# Shaping a minibinder for methionine sulfoxide reductase MsrB

The target is peptide methionine sulfoxide reductase MsrB from Pseudomonadota, an enzyme that repairs oxidized methionine in proteins.

Target sequence: MTLPSKDELRARLTPEQFRVTQKAGTEKPFNNAYNDCKEPGVYHCVCCDEPLYDAAHKFDSGTGWPSYFQPITATSVREKADRSLFMRARTEILCARCDAHLGHVFDDGPAPTGKRYCMNSASMVLKPADD

Starting binder, 74 residues: MTREQKAQYLAGQALEILGAAGEPPEEVYRKRERALKMSTKEKLKFVREVFDKYPKLVERELLELFEELEKAMQ

Here is the predicted structure of the unmutated complex.
Amino acid sequence: MTLPSKDELRARLTPEQFRVTQKAGTEKPFNNAYNDCKEPGVYHCVCCDEPLYDAAHKFDSGTGWPSYFQPITATSVREKADRSLFMRARTEILCARCDAHLGHVFDDGPAPTGKRYCMNSASMVLKPADD
Amino acid sequence: MTREQKAQYLAGQALEILGAAGEPPEEVYRKRERALKMSTKEKLKFVREVFDKYPKLVERELLELFEELEKAMQ
Repeated sequence: MTLPSKDELRARLTPEQFRVTQKAGTEKPFNNAYNDCKEPGVYHCVCCDEPLYDAAHKFDSGTGWPSYFQPITATSVREKADRSLFMRARTEILCARCDAHLGHVFDDGPAPTGKRYCMNSASMVLKPADD
Repeated sequence: MTREQKAQYLAGQALEILGAAGEPPEEVYRKRERALKMSTKEKLKFVREVFDKYPKLVERELLELFEELEKAMQ
């Protein structure tokens, strides 16, 4: 498990990427790189380069954040209870390899999973399928 | 955010409130699909209905954004 150090992340990541992945920040809706992105490829963890989501699993949720109905593999992400919101409990999604904060998952998603993985664009980098 | 983006955001938050209130997830998803096709005015009507139904789940900043958008749309 070759994990990047905090110092490496601070030097390499933008302040927004660091805030989202390391301090569990949420980026602004609609003003982010992947909300409207329809390019094929695989989204990787910006911190450790772990593959997280296939673009084929992306769908338009209307929320202002990129949404996926499943991770690329069942073990690519980890769930954690999130009690940070005042009145609404949520389930946090972390990169399974390095524990970077990615976003949250909800049960109001489409078939086949019924899940909506609502991710911060700043936590991911798309590697396009076609060059 | 544009007015349409604010309405989309508010509708999304209203749908999360329905889920948090315990409405069946598959019904919330169908409402999400319908909301994608709503006009801005239809979204605001939907948001008002949800906020009226579950006022205790509506965070202050969310209510302020909604009221600001309603005023701007007059």

The site is mostly loops, which present the target's P29, F30 and W65, the stretch from D60 to T63, R88, and D107 to P110. Strands contribute F106 and R116. The binder meets this surface mainly with its first two helices.

All structures and changes in binding here come from a computer model's assessment of predicted interfaces, not from measurement. Each mutant is built from and compared with the incumbent, the best design so far.

## 1. G19L and Y29F

Q: True or false: compared with the starting binder, G19L with Y29F changes predicted binding very little.

A: False; predicted binding improves greatly. In helix 1, G19 has no steady target contact, whereas leucine reaches the target's F106 and D108. In helix 2, position 29 lies against the target's D108, G109 and P110 with or without its hydroxyl. The added leucine packing is a plausible cause, but neither replacement is tested alone. Both carry forward.

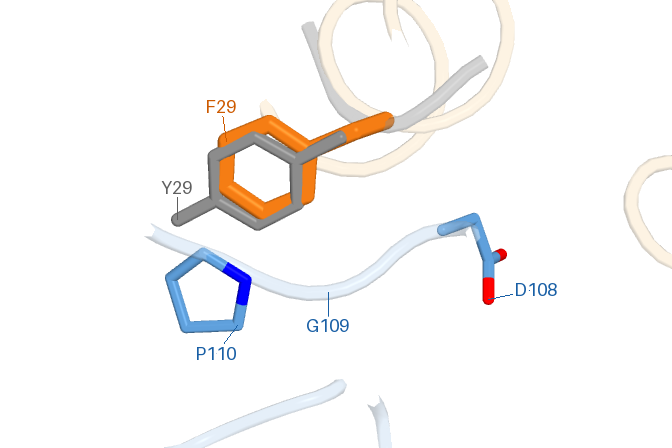
Y29F beside target D108, G109 and P110, with the old side chain gray, the new one orange and target residues blue. Throughout, dashed lines are the polar contacts of just the one model drawn; some don't hold up in repeat predictions, and the text doesn't count them.

## 2. E16I and A20E

Q: Is the mutant with E16I and A20E likely to gain or lose affinity?

A: It is predicted to lose a great deal, so the incumbent stays. In helix 1, E16 forms salt bridges with the target's R88 and R116; isoleucine keeps only the packing on target F106. A20 rests against target R88, which glutamate merely grazes. The binder's Q13 and I17 also lose hold of R88, suggesting that the pair disturbs the whole setting of that arginine.

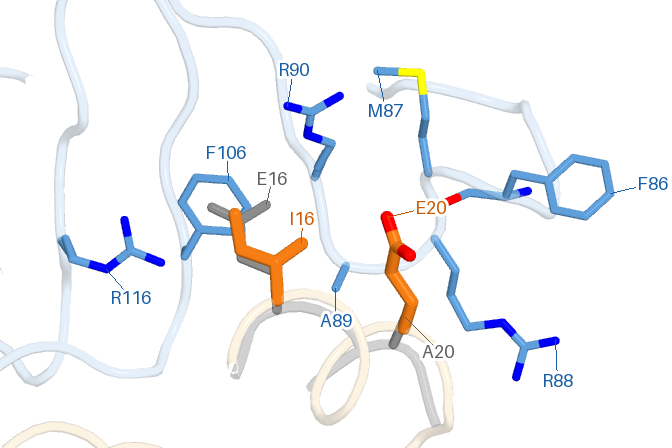
E16I and A20E with target residues including R88, F106 and R116.

## 3. R32Y

Q: After R32Y, does binding to the target go down?

A: Yes, predicted binding falls sharply, and the mutant is dropped. From helix 2, R32 makes a salt bridge with the target's D108, hydrogen-bonds to its S61 backbone and lies against its R116 despite their like charges. The tyrosine mutant cannot be placed reliably, perhaps because a neutral ring cannot reproduce those interactions.

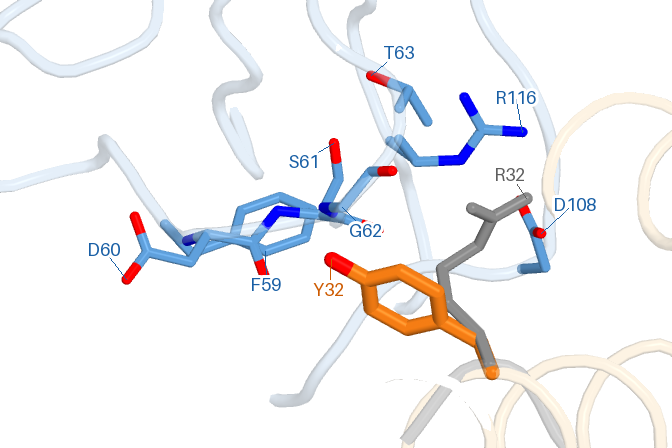
R32Y laid onto the earlier design's pose, near target S61, D108 and R116.

## 4. E16D

Q: Which tag fits the E16D mutant: better, worse or tie?

A: Better, by prediction, and E16D joins the incumbent. The shorter acid keeps the salt bridge to target R116 and the packing on F106. However, it gives up the bridge to target R88 and sits near the like-charged D108, while binder R32 loses its backbone hydrogen bond. These contacts do not explain the gain.

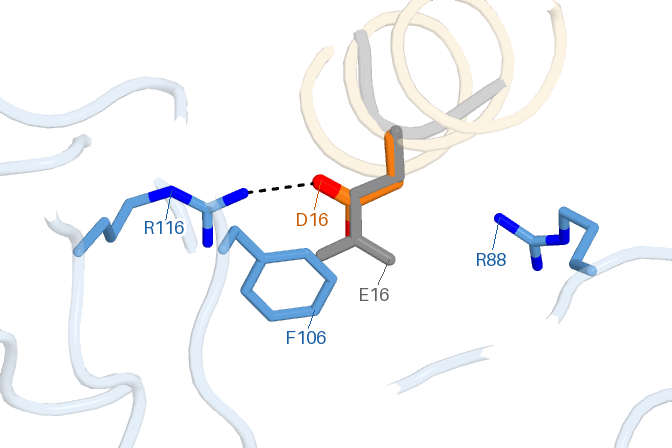
E16D with target R88, F106 and R116.

## 5. A20I and E59R

Q: What would you expect from applying A20I and E59R to the binder?

A: Expect much weaker binding; neither is kept. Isoleucine at 20 only brushes target R88, and arginine at loop position 59 loses the salt bridge to it. The binder's Q13 and I17 again let go of R88. Extra bulk, charge reversal or both could be responsible.

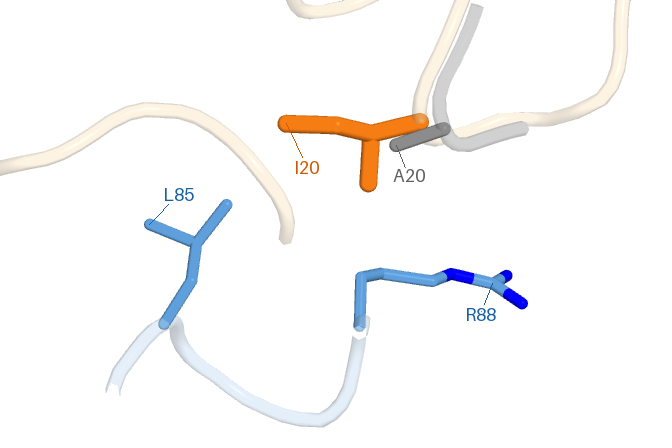
A20I beside target L85 and R88.

## 6. R32S

Q: True or false: R32S leaves binding close to the incumbent's.

A: False; modelled binding deteriorates badly, and R32 stays. The mutant has no dependable placement on the target. Serine is short and uncharged, so it probably cannot replace the salt bridge to target D108 or the packing against R116.

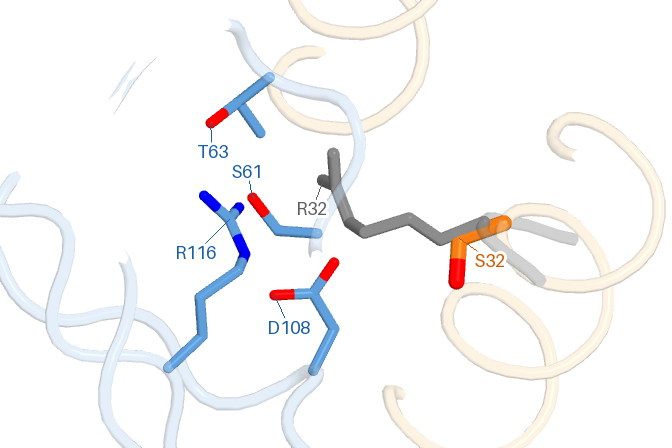
R32S superimposed on the earlier pose, with target S61, T63, D108 and R116.

## 7. R32H

Q: Is R32H likely to gain or lose affinity?

A: A large loss is predicted, and the incumbent holds. Histidine touches and hydrogen-bonds to target D108, but the salt bridge and the contact with target R116 disappear. A shorter, mostly neutral side chain seems a poor substitute even when it finds the same partner.

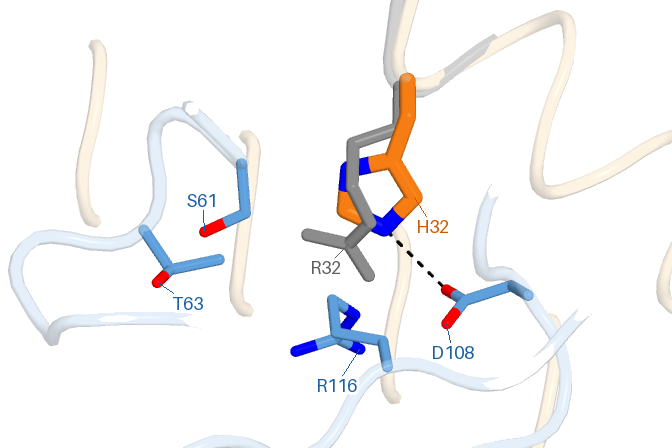
R32H among target S61, T63, D108 and R116.

## 8. E59D

Q: Does binding go down after E59D?

A: No, predicted binding stays about level. Aspartate preserves the salt bridge to target R88, suggesting that this binder loop accommodates either length of acid. With no clear gain, the incumbent keeps E59.

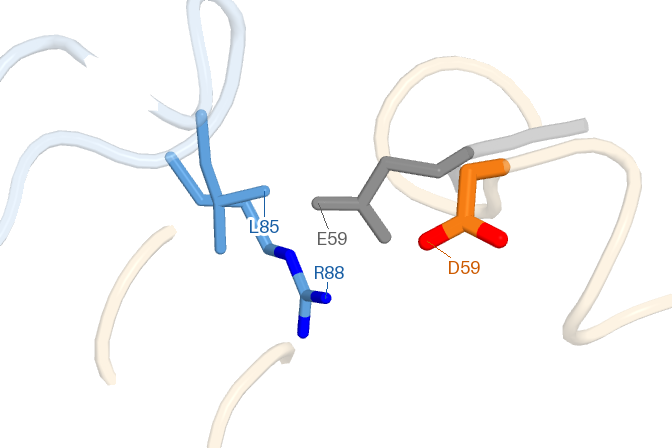
E59D beside target L85 and R88.

## 9. R32Q and E59Q

Q: Better, worse or tie: how would you tag R32Q with E59Q?

A: Worse, by a wide predicted margin, so both are discarded. Neutral glutamines cannot form the salt bridges from binder R32 to target D108 and from binder E59 to target R88. No trustworthy pose emerges, and the two effects cannot be separated.

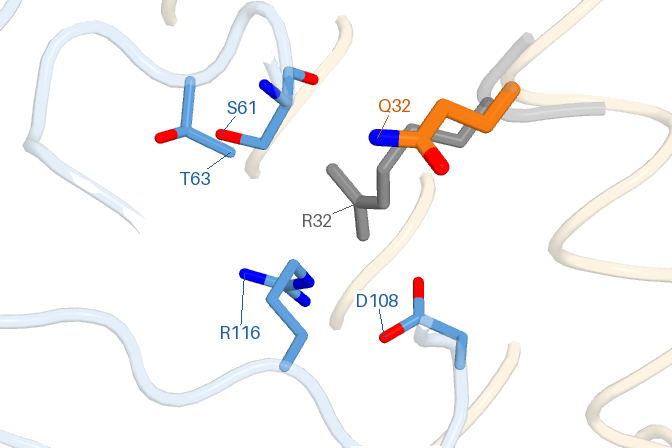
R32Q laid onto the earlier pose, with target S61, T63, D108 and R116.

## 10. Y9E

Q: What would you expect if the binder carried Y9E?

A: Expect far weaker binding; Y9 remains. This helix 1 tyrosine nestles against the target's P29, F30 and W65. The glutamate mutant has no convincing pose, plausibly because a charged group is costly to bury against those largely nonpolar rings.

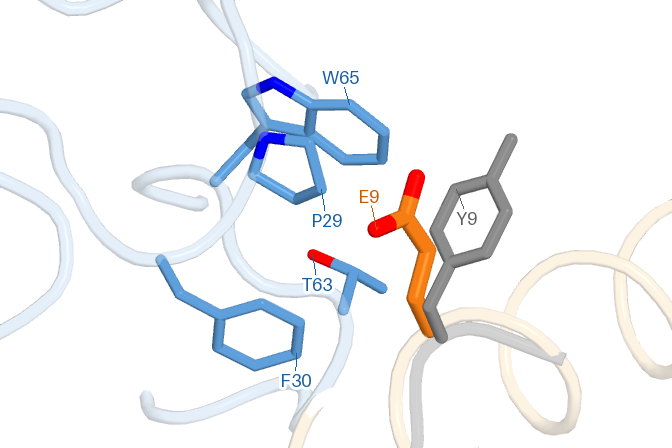
Y9E superimposed on the earlier pose, with target P29, F30, T63 and W65.

## 11. Y9V

Q: True or false: Y9V makes little difference to binding.

A: False; computed binding deteriorates steeply, and valine is rejected. It still touches the target's P29 and F30 but misses W65. Binder M1 also loses target F30, and binder Q8 loses its packing and hydrogen bond with target G62. Position 9 apparently needs reach as well as nonpolar character.

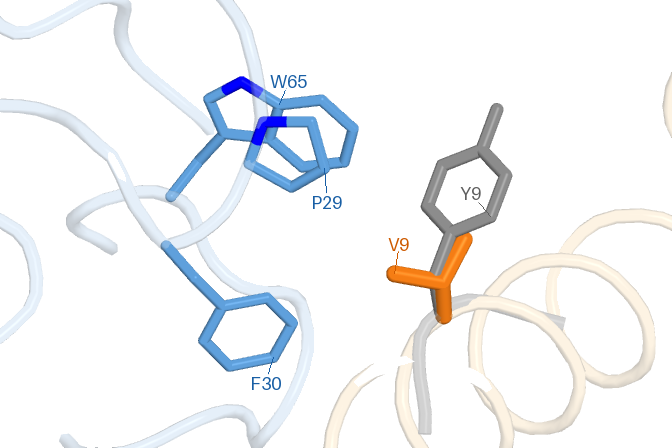
Y9V with target P29, F30 and W65.

## 12. I17T and V28F

Q: Is I17T with V28F likely to gain or lose affinity?

A: The prediction is a heavy loss, and neither carries forward. In the incumbent, I17 of helix 1 leans on target R88, and V28 of helix 2 on target D108. Threonine may offer too little nonpolar surface, or phenylalanine may crowd its neighbours, but the mutant's position is too uncertain to tell.

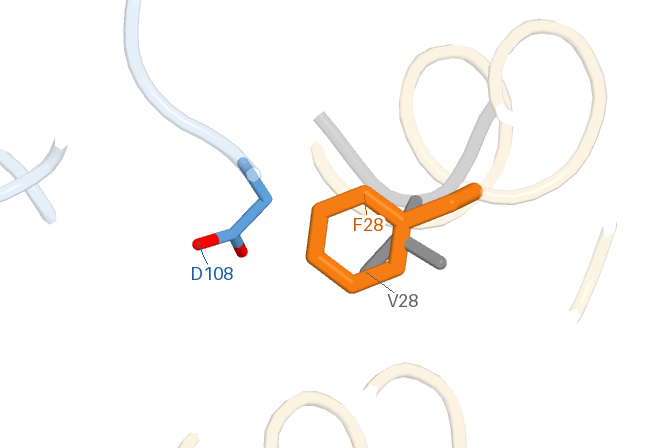
V28F laid onto the earlier pose, beside target D108.

## 13. D16Y and F29V

Q: With D16Y and F29V together, does binding go down?

A: Yes, it drops greatly in the prediction, and the incumbent stands. One replacement removes the acid paired with target R116; the other removes the ring lying along target D108 to P110. No reliable pose results, and either loss could contribute.

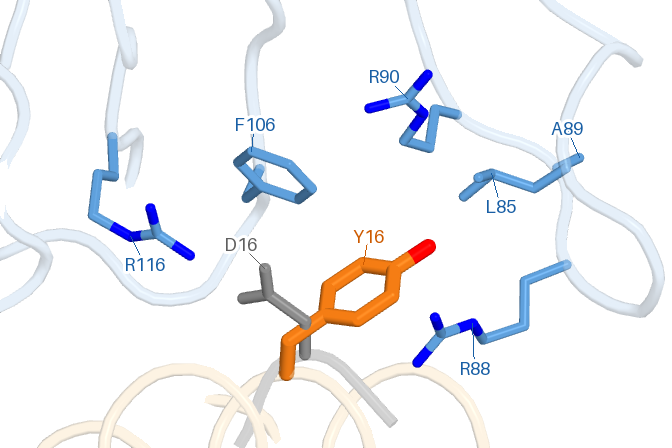
D16Y with target residues including R88, F106 and R116.

## 14. F29A and E59D

Q: Would you tag F29A with E59D as better, worse or tie?

A: Worse, as modelled, so it is set aside. Alanine retains contact with target D108 but loses G109 and P110. Because E59D alone ties, the missing ring is the likelier cause, although binder D59 now scarcely reaches target R88.

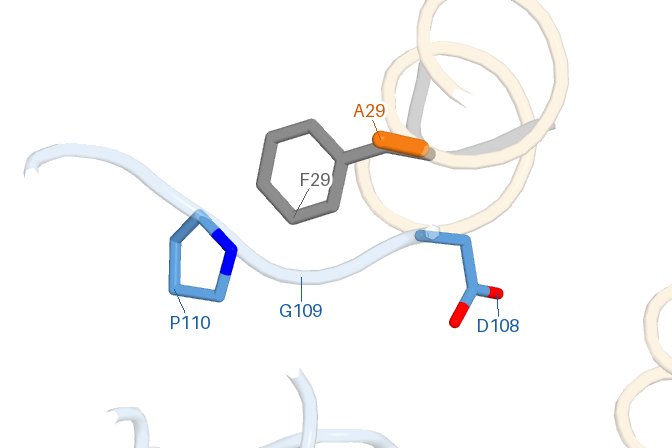
F29A beside target D108, G109 and P110.

## 15. L19I

Q: What would you expect from L19I?

A: Expect weaker binding; L19 stays. Isoleucine touches target D108 but no longer F106. The two side chains are the same size, so branching next to the backbone probably gives the less suitable shape for reaching that ring.

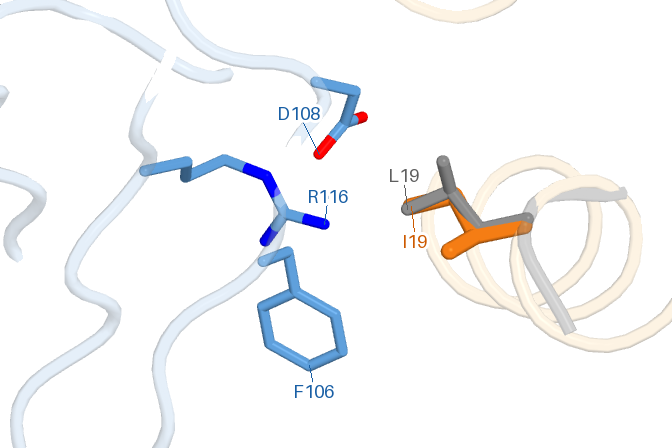
L19I with target F106, D108 and R116.

## 16. R32K

Q: True or false: R32K changes binding very little.

A: False; predicted binding deteriorates greatly, and arginine is retained. Lysine keeps the salt bridge to target D108 and remains near the positive R116, but no longer packs against it. Binder Y9 also loses target F30. Charge alone seems insufficient: arginine's flat guanidinium group may be what lets it pair with one residue while lying against another.

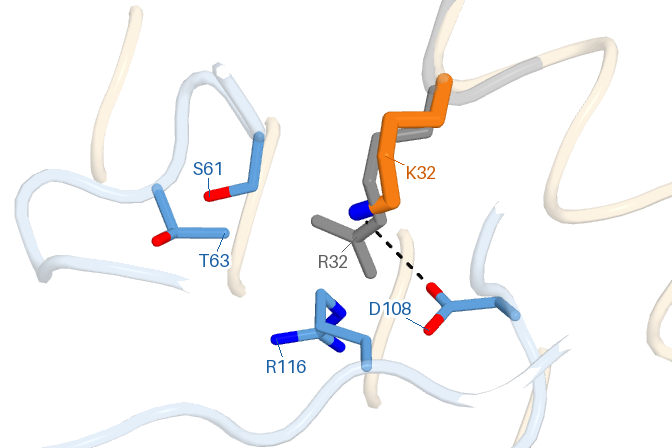
R32K among target S61, T63, D108 and R116.

## 17. L36K

Q: Is L36K likely to gain or lose affinity?

A: It is predicted to gain, and becomes the incumbent. In helix 2, L36 only skims the target's D60, S61 and G62. Lysine hydrogen-bonds to the D60 backbone and settles against G62. Its length and polar tip probably suit this loop's accessible backbone.

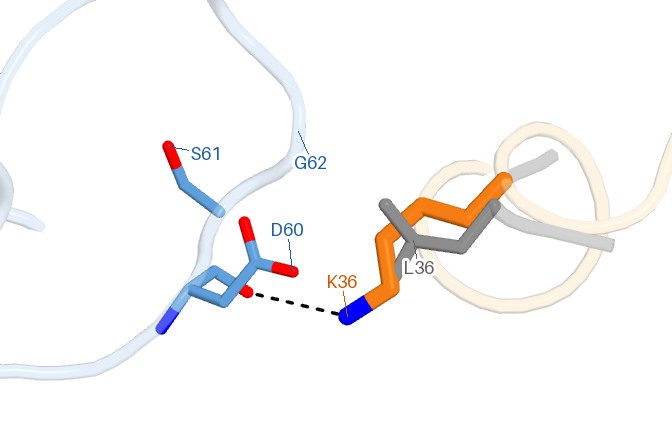
L36K beside target D60, S61 and G62.

## 18. Q8L

Q: After Q8L, does binding go down?

A: Yes, predicted binding goes down, and Q8 is kept. This helix 1 glutamine touches target F30 and hydrogen-bonds to the target's G62 backbone. Leucine contacts both residues but cannot make that bond, which likely accounts for the decline.

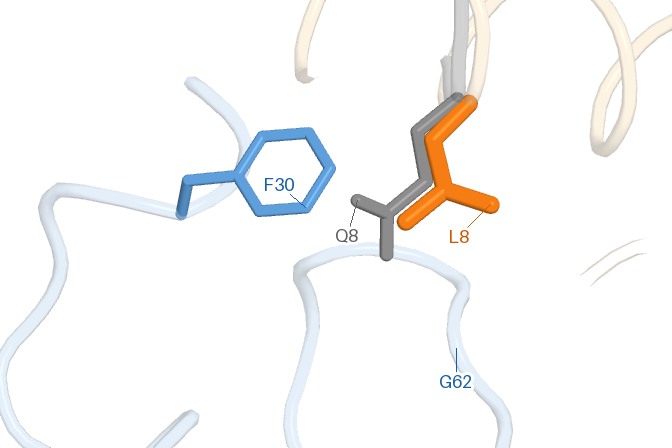
Q8L with target F30 and G62.

## What this target wants from a binder

The best design carries E16D, G19L, Y29F and L36K. It is predicted to bind far better than the start, with a confidently modelled interface.

Final sequence: MTREQKAQYLAGQALDILLAAGEPPEEVFRKRERAKKMSTKEKLKFVREVFDKYPKLVERELLELFEELEKAMQ

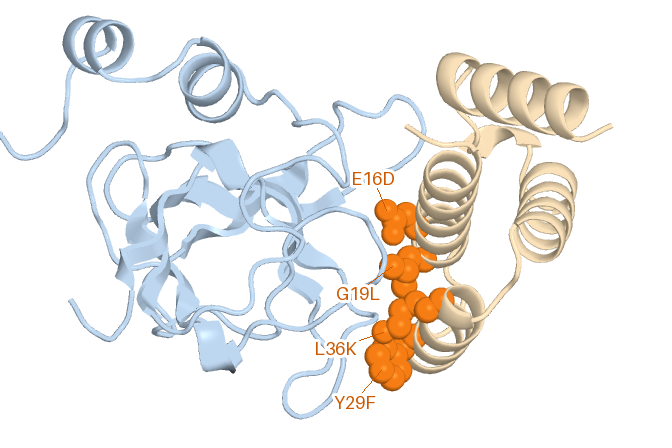
The final complex, with the target pale blue, the binder pale orange and side chains that differ from the start as orange spheres.

On binder helix 1, the predictions favor tyrosine at 9 against the target's P29, F30 and W65, and a hydrogen-bonding glutamine at 8 for its G62 backbone. They prefer aspartate to glutamate at 16, facing target R116, and leucine at 19 to reach target F106.

On helix 2, they favor arginine at 32 against target D108 and R116, where every alternative tried fares far worse. An aromatic ring at 29 appears to suit target D108 to P110, and lysine at 36 suits the target's D60 backbone. Target R88 is held by the binder's Q13, I17, A20 and L57, together with an acid of either length at 59.

The predictions argue against shrinking the aromatic residues, trading a backbone hydrogen bond for nonpolar contact, and assuming that similar side chains are interchangeable. Disturbing the residues around target R88 also looks costly, though that evidence comes only from paired replacements.